Antibody substitutions against a plant lipid-transfer protein

Target, a non-specific lipid-transfer protein from a flowering plant: MARSAALFAILFAFAWSAAPYAEGAITCGAVDSKIGPCVSYVMGKGPLPAGCCSGIRSLNSMAKSTPDRQQACNCLKSAAAKLPGLKVPLAAGLPGKCGVSLPYSISTSINCATVH

Starting antibody Fv, heavy and light chains: VH: EVQLQESGPSLVKPSQTLSLTCSVTGDSSGLNPVSWIRKFPGNKLEYMGYIFTNGLKDYHPSLKSRISITRDTSKNQYYLQLNSVTTEDTATYYCARNPLEYWGQGTSVTVSS VL: DIVLTQSPATLSVTPGDSVSLSCRASQSVDDSLHWYQQKSHESPRLLIKYASELASGIPSRFSGSGSGTDFTLSINSVETEDFGMYFCQQDDDFPFTFGGGTKLEIK

Predicted starting complex, target first:
């Protein structure tokens, strides 16, 4: 249940696309802003706020191209690495709790360059 | 790049309140909290607590009754208040960002009559 | 609280030696174990994050290994700038804790 498992669960929220890449517009600042409401929940410090699921859905809708999805993946990886006390199972369960559909399966260890 | 700088008094009398400020510059967007850590004489480190910009915080249980960590997001400043200090609170105080990659230079505080 | 026990307390070596420093946790912290160096009159410097990831700007002679309860910091061919204190730290469960440190000193 390492940091890789947390990234796996978070990435489940973002659809993969086979479309040719456009330059990404997603910044890690925007990603952090969207998932900020999730922090207390994934640290095990409180219940899942409605703002968390709204943020995850918003991030999913922003990541329309393959470059966007790869950038969002890298940003989530970075965020997970910085959060003290991250509870991997809680982060892993977020897509399901927020009703976010996954267009494809990913492994327990994700290379963000392989996200389509 | 991120820089952190602690400031405050170097000498505090027993039973008084220790107040320190951490000024942060060069900060990038992120979910990285500011943490307060102190190093006692003898090289023991204690993680005192942390605070996120959204106000989420935790305090070491042994300090909970007398510590307060706050912030002013418009100034990008973070504050440590420790009430009712004793000589056992003599230490070097640091602020840092997780996974504690950026540290302030530290400020030495002596609690003495 | 999770107790981190570092050993040895002091390690005296000659530049060029290779060394290993131990950190044992009182319960599993998975890979949420980080290593810091602190030289005299300096702030701590992050060396290794998440048990084995080399922090930015840290020489490759430093490496970390382990998971769960037993962790090792290794320095291959110690250089004169490496002498100082080394601390492990866990951020798996609050309160986050540091080990007691290992002093690396010149023989």
């Amino acid at each position: 249940m390492a940091r890789s498992a947390a990234l796996f669960a978070i990435l489940f929220a973002f659809a993969w696309s086979a479309a040719p890449y456009a330059e990404g517009a997603i910044t890690c600042g925007a990603v952090d802003s969207k998932i900020g409401p999730c922090v207390s929940y994934v640290m095990g410090k409180g219940p899942l706020p409605a703002g968390c699921c709204s943020g995850i859905r918003s991030l999913n809708s922003m990541a329309k191209s393959t470059p966007d999805r790869q950038q969002a993946c890298n940003c989530l990886k970075s965020a997970a690495a910085k959060l003290p006390g991250l509870k991997v199972p809680l982060a892993a369960g977020l897509p399901g709790k927020c009703g976010v559909s996954l267009p494809y399966s990913i492994s327990t260890s994700i290379n963000c360059a392989t996200v389509h | 790049e991120v820089q952190l700088q602690e400031s405050g008094p170097s000498l505090v009398k027993p039973s008084q309140t220790l107040s320190l400020t951490c000024s942060v510059t060069g900060d990038s967007s992120g979910l990285n909290p500011v943490s307060w850590i102190r190093k006692f004489p003898g090289n023991k480190l204690e993680y005192m607590g942390y605070i996120f910009t959204n106000g989420l915080k935790d305090y070491h249980p042994s300090l909970k009754s007398r510590i307060s960590i706050t912030r002013d997001t418009s100034k990008n400043q973070y504050y440590l208040q420790l009430n009712s200090v004793t000589t056992e609170d003599t230490a070097t105080y640091y602020c840092a960002r997780n996974p504690l990659e950026y540290w302030g230079q530290g400020t030495s505080v002596t609690v003495s009559s | 609280d999770i107790v981190l026990t570092q050993s040895p307390a002091t390690l005296s070596v000659t530049p060029g030696d290779s060394v290993s420093l131990s950190c044992r946790a009182s319960q599993s912290v998975d890979d949420s174990l980080h290593w810091y160096q602190q030289k005299s009159h300096e702030s701590p410097r992050l060396l290794i994050k998440y048990a084995s990831e080399l922090a930015s700007g840290i020489p490759s002679r430093f490496s970390g290994s382990g998971s769960g309860t037993d962790f090792t910091l290794s320095i291959n061919s110690v250089e004169t700038e490496d002498f100082g204190m080394y601390f492990c730290q866990q951020d798996d469960d609050f309160p986050f804790t540091f080990g007691g440190g290992t002093k690396l000193e010149i023989k």

The site combined the target's helical residues Asp32, Val39, Ser40, Met43, Ala80, Ala81 and Lys82 with its loop residues Lys45, Leu83, Pro84, Gly85 and Lys87. It offered a hydrophobic patch, some accessible backbone and several positive charges. Residues are numbered sequentially along each chain, rather than by an antibody scheme. Every structure and binding outcome here was computed, not measured.

Trial 1. With heavy-chain N98Q/light-chain D91F, predicted affinity fell. Both original residues, in CDR-H3 and CDR-L3, had rested against target Pro84, and light-chain Asp91 had also made a backbone hydrogen bond with target Gly85. Larger side chains may have crowded this loop, but the variant could not be placed reliably, so the starting design remained the current lead.

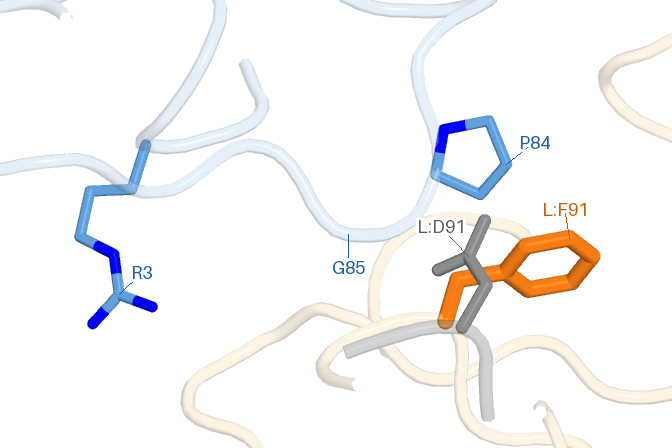
Light-chain D91F near target Pro84 and Gly85, with the old side chain gray, the new one orange and target residues blue. Each close-up shows one of several predicted models, with close polar atoms joined by dashes; only those that persist from model to model count as bonds in the text.

Trial 2. Heavy-chain D58G/light-chain F96Y sent predicted affinity sharply down. Glycine removed the CDR-H2 carboxylate that had paired with target Lys45, while tyrosine added a hydroxyl to a CDR-L3 ring lying against target Pro84 and Gly85. Either could have been costly, and no dependable pose emerged to separate them.

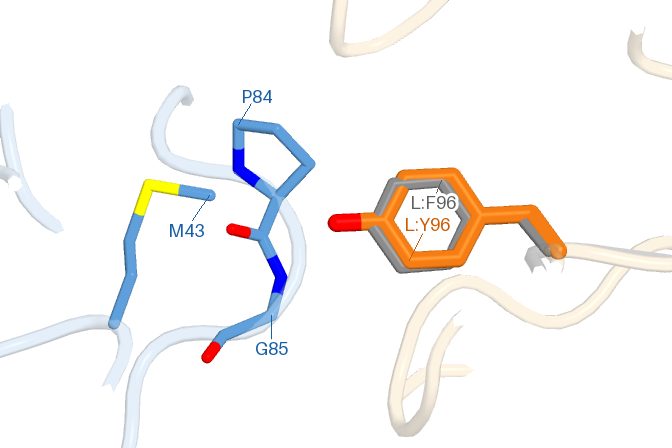
An overlay of light-chain F96Y near target Met43, Pro84 and Gly85.

Trial 3. For heavy-chain F52Y/light-chain D31E, predicted affinity fell steeply. Heavy-chain Phe52 in CDR-H2 had nestled among target Val39, Met43 and Leu83, whereas light-chain Asp31 in CDR-L1 only grazed target Arg3. The variant's pose was uncertain, but a hydroxyl could be hard to accommodate in such greasy surroundings.

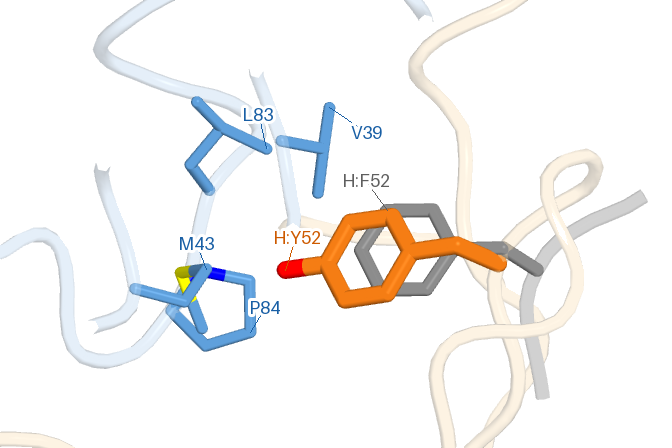
Heavy-chain F52Y with target Val39, Met43, Leu83 and Pro84.

Trial 4. Heavy-chain Y50H/light-chain F96Y produced a large fall in predicted affinity. Heavy-chain Tyr50 in CDR-H2 had leaned on target Met43, and histidine offered a smaller, more polar ring. No convincing complex was found. Light-chain F96Y had now appeared in two steep declines, though never alone.

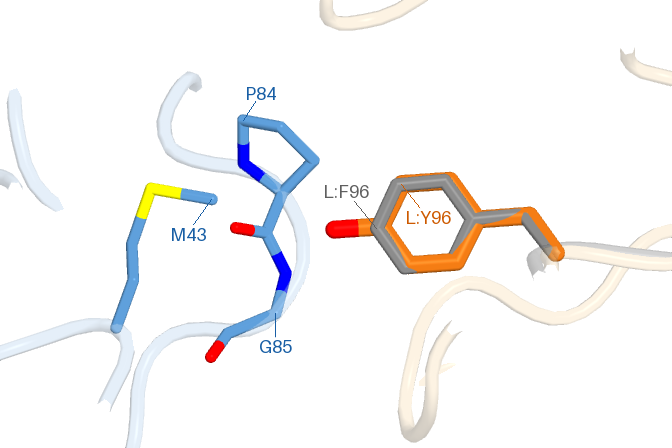
Light-chain F96Y in an overlay with target Met43, Pro84 and Gly85.

Trial 5. With heavy-chain P99R/light-chain D93E, predicted affinity rose, and this became the current lead. In CDR-H3, proline had simply touched target Lys82. Arginine hydrogen-bonded to the backbone of target Ala81, made a backbone-to-backbone bond with Lys82 and lay against Pro84. Proline lacks a backbone NH, so replacing it may have helped in itself. Heavy-chain Asp27 also gained a salt bridge to target Lys82. These gains plausibly outweighed the change in CDR-L3, where light-chain Glu93 only brushed the target Lys87 that aspartate had paired with.

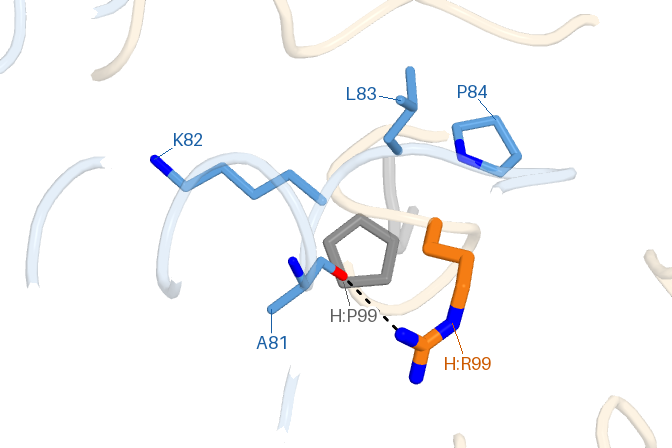
Heavy-chain P99R beside target Ala81, Lys82, Leu83 and Pro84.

Trial 6. Heavy-chain D27S/Y50E lowered predicted affinity substantially. Serine could not preserve the CDR-H1 salt bridge to target Lys82. Glutamate replaced a ring that had covered target Met43 and hydrogen-bonded to Lys45. A charge beside methionine seemed a poor exchange, even with lysine nearby, although the variant had no trustworthy pose.

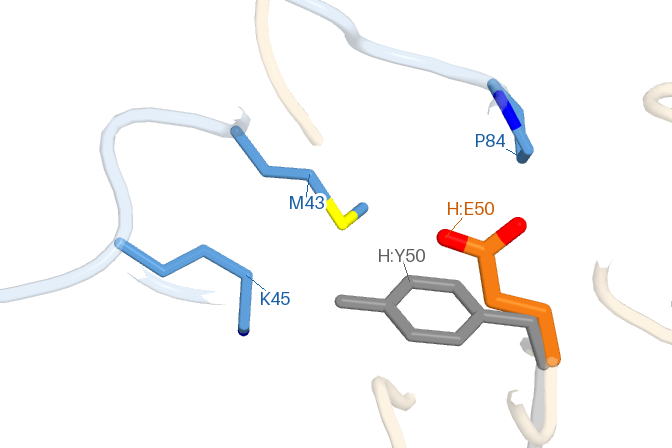
An overlay of heavy-chain Y50E near target Met43, Lys45 and Pro84.

Trial 7. Under heavy-chain D27E/N32L, both in CDR-H1, predicted affinity fell. Glutamate kept the charge but lost the salt bridge to target Lys82, while leucine touched that lysine as asparagine had. The lost pairing may have mattered, and new packing by heavy-chain Leu31 on target Val39 and heavy-chain Arg99 on target Lys82 did not rescue the variant.

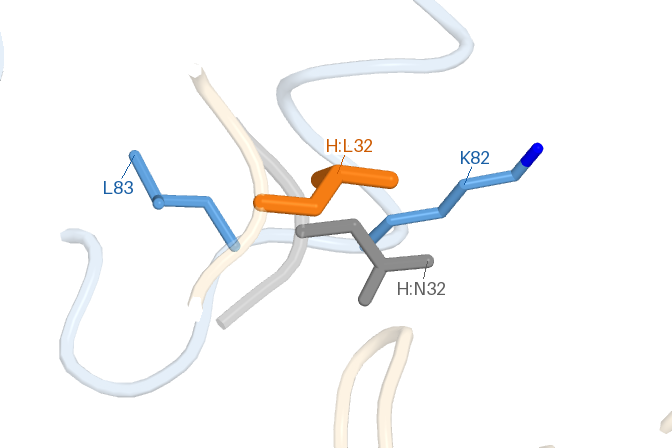
Heavy-chain N32L next to target Lys82 and Leu83.

Trial 8. Heavy-chain L31S/Y50L brought a steep drop in predicted affinity. Heavy-chain Leu31 in CDR-H1 had lain against target Asp32 and Ile35, and serine offered far less nonpolar surface. Leucine at position 50 stayed hydrophobic but gave up the ring at target Met43 and the hydroxyl near Lys45. With the pose unresolved, lost packing was only a likely explanation.

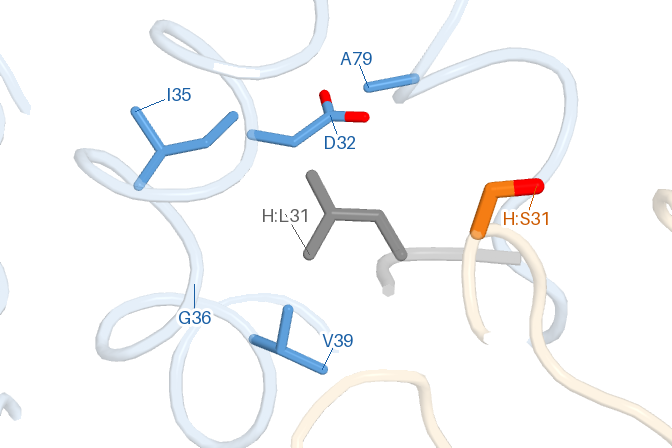
Heavy-chain L31S in an overlay with target Asp32, Ile35 and Val39.

Trial 9. With heavy-chain F52V/R99L, predicted affinity fell a long way. Valine probably reached less of the target's Val39, Met43 and Leu83 patch than phenylalanine had. Leucine kept a backbone NH but lacked arginine's side-chain donors for the backbone of target Ala81. The prediction did not settle on a binding arrangement.

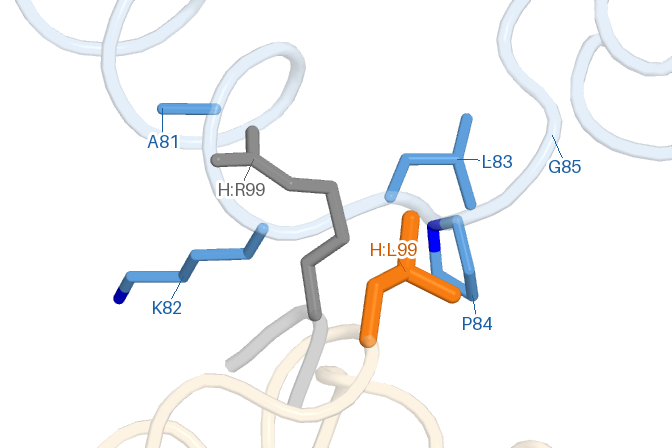
An overlay of heavy-chain R99L along target Ala81 to Gly85.

Trial 10. Heavy-chain L56V/light-chain F96D cut predicted affinity heavily. Valine shortened a CDR-H2 side chain that had met target Val39 and Ser40. Aspartate put a charge where a ring had covered target Pro84 and Gly85, a surface with no opposite charge to offer. That looked the harsher change, but the pose was too uncertain to tell.

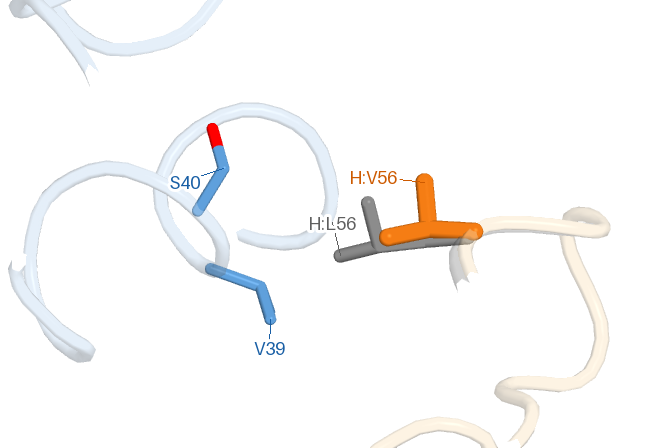
An overlay of heavy-chain L56V near target Val39 and Ser40.

Trial 11. For heavy-chain L56G/light-chain D92Q, predicted affinity dropped sharply. Glycine lost leucine's contact with target Val39 and Ser40. In CDR-L3, glutamine retained the backbone hydrogen bond to target Lys87 but lost aspartate's salt bridge. A backbone bond can survive a substitution that removes the side chain's own contribution.

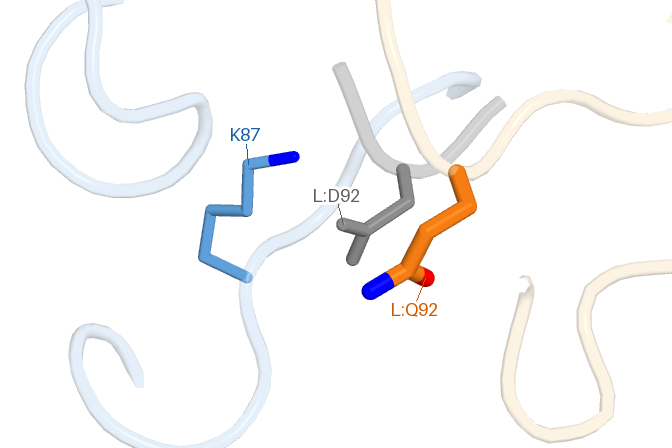
Light-chain D92Q beside target Lys87.

Trial 12. Heavy-chain P33V/N54S raised predicted affinity and became the current lead. Valine in CDR-H1 met target Pro84 as proline had, and position 54 in CDR-H2 had no lasting contact before or after. Nearby, heavy-chain Leu31 traded target Ile35 for Val39 and gained hydrogen bonds through its backbone to target Asp32 and Lys82. Removing proline may have let the loop settle differently. The rise came despite losing the salt bridge from heavy-chain Asp27 to target Lys82 and a hydrogen bond from heavy-chain Ser29 to target Asp32, so neither appeared essential.

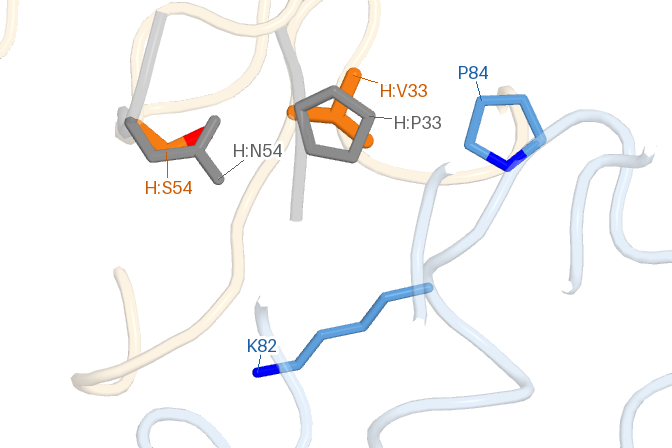
Heavy-chain P33V/N54S with target Lys82 and Pro84.

Trial 13. With heavy-chain Y50V/D58E, predicted affinity declined. Glutamate preserved the salt bridge to target Lys45 and added packing there, but valine no longer reached Met43. Heavy-chain Leu31 also lost its contacts with target Asp32 and Val39. The result fitted the earlier hints that heavy-chain position 50 benefited from tyrosine's large ring.

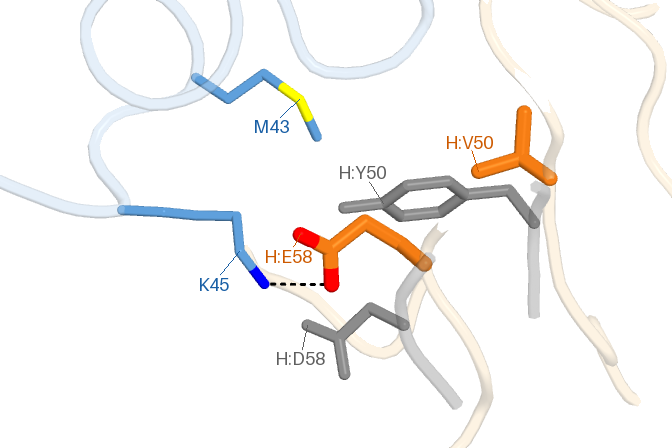
Heavy-chain Y50V/D58E near target Met43 and Lys45.

Trial 14. Heavy-chain N32H/light-chain Y50L gave a rise in predicted affinity, making it the current lead. Histidine only skimmed target Lys82, like asparagine, and leucine in CDR-L2 gave up tyrosine's contact with target Val88. These direct contacts did not explain the gain. It may have come from shifts elsewhere: heavy-chain Arg99 packed against target Lys82, and light-chain Asp91 moved its packing from target Gly85 to Pro84 while regaining a backbone-to-backbone bond with Gly85.

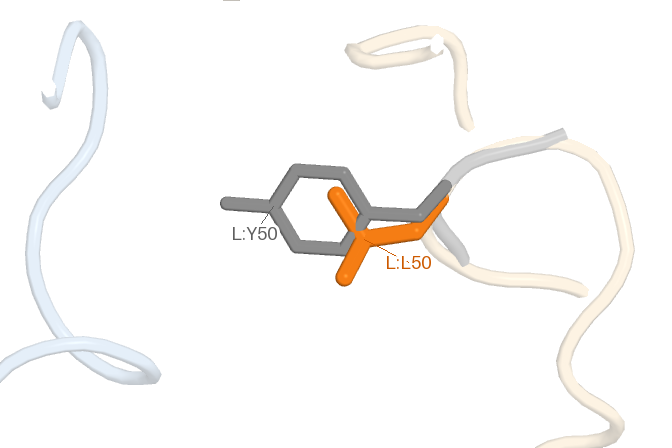
An overlay of light-chain Y50L, with no target residue close enough to draw.

Trial 15. Under heavy-chain N98Q/light-chain D91V, predicted affinity fell markedly. Glutamine lengthened a side chain that by now rested on target Lys82, and branched valine replaced the aspartate beside target Pro84 and Gly85. As in trial 1, no reliable pose was obtained. Both trials included heavy-chain N98Q, so the light-chain substitutions could not be blamed separately.

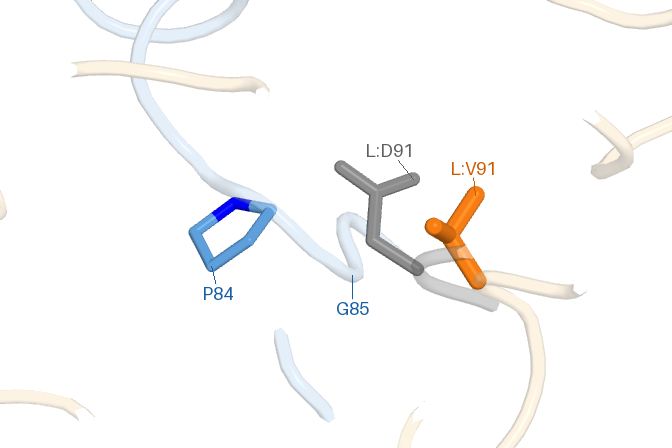
Light-chain D91V beside target Pro84 and Gly85.

Trial 16. Heavy-chain E101D/light-chain S32Y lowered predicted affinity. Heavy-chain position 101 in CDR-H3 had no steady target contact in either form. Unlike serine, the CDR-L1 tyrosine reached target Gly85 and Leu86, hydrogen-bonding to the latter's backbone. However, heavy-chain Leu31 lost its hold on target Asp32 and Val39, which may have outweighed both this and new packing by heavy-chain His32.

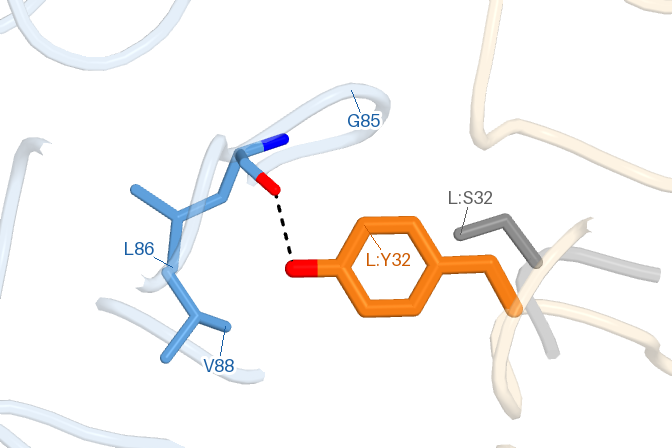
Light-chain S32Y with target Gly85, Leu86 and Val88.

Trial 17. With heavy-chain F52L/light-chain S32Y, predicted affinity held about level, and the current lead stayed. Leucine kept contact with target Val39 but lost Met43 and Leu83. Tyrosine again met target Gly85 and bonded to the Leu86 backbone, while light-chain Phe96 lost contact with target Gly85. Gains and losses may have cancelled, or leucine may simply have been an adequate hydrophobic replacement.

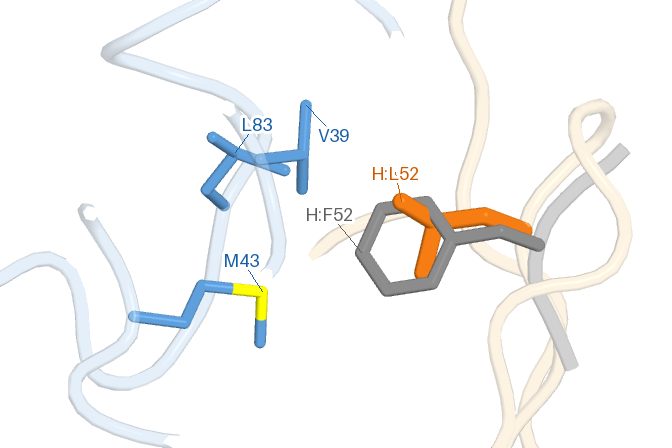
Heavy-chain F52L near target Val39, Met43 and Leu83.

The best design overall came from trial 14, carrying heavy-chain N32H/P33V/N54S/P99R and light-chain Y50L/D93E. Its predicted affinity was far above the start, and its interface was modelled with confidence.

Final sequences: VH: EVQLQESGPSLVKPSQTLSLTCSVTGDSSGLHVVSWIRKFPGNKLEYMGYIFTSGLKDYHPSLKSRISITRDTSKNQYYLQLNSVTTEDTATYYCARNRLEYWGQGTSVTVSS VL: DIVLTQSPATLSVTPGDSVSLSCRASQSVDDSLHWYQQKSHESPRLLIKLASELASGIPSRFSGSGSGTDFTLSINSVETEDFGMYFCQQDDEFPFTFGGGTKLEIK

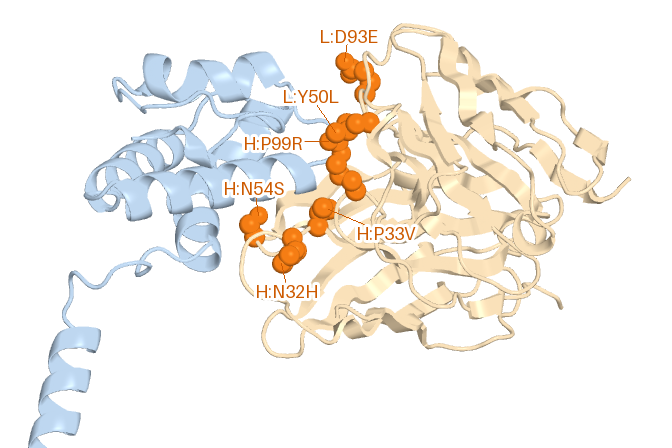
The final complex, with the target pale blue, the antibody pale orange and side chains that differ from the start as orange spheres.

The predictions favored substantial hydrophobic side chains on the target's helical patch: heavy-chain Leu31 at Asp32 and Val39, Tyr50 at Met43, Phe52 across Val39, Met43 and Leu83, and Leu56 at Val39 and Ser40. Along the target's Lys82 to Gly85 stretch, they favored heavy-chain Val33, Asn98 and Arg99 with light-chain Asp91 and Phe96, combining close packing with backbone hydrogen bonds. Acidic side chains suited the flanking lysines, with heavy-chain Asp58 pairing with target Lys45, and light-chain Asp92 and Glu93 both pairing with target Lys87 in the final model.

The predictions generally disfavored shrinking the hydrophobic residues, making heavy-chain Phe52 or light-chain Phe96 more polar, neutralizing the acids at target Lys45 and Lys87, or changing heavy-chain Asn98 and light-chain Asp91 together. Because substitutions always came in pairs, these preferences remain inferences about individual positions.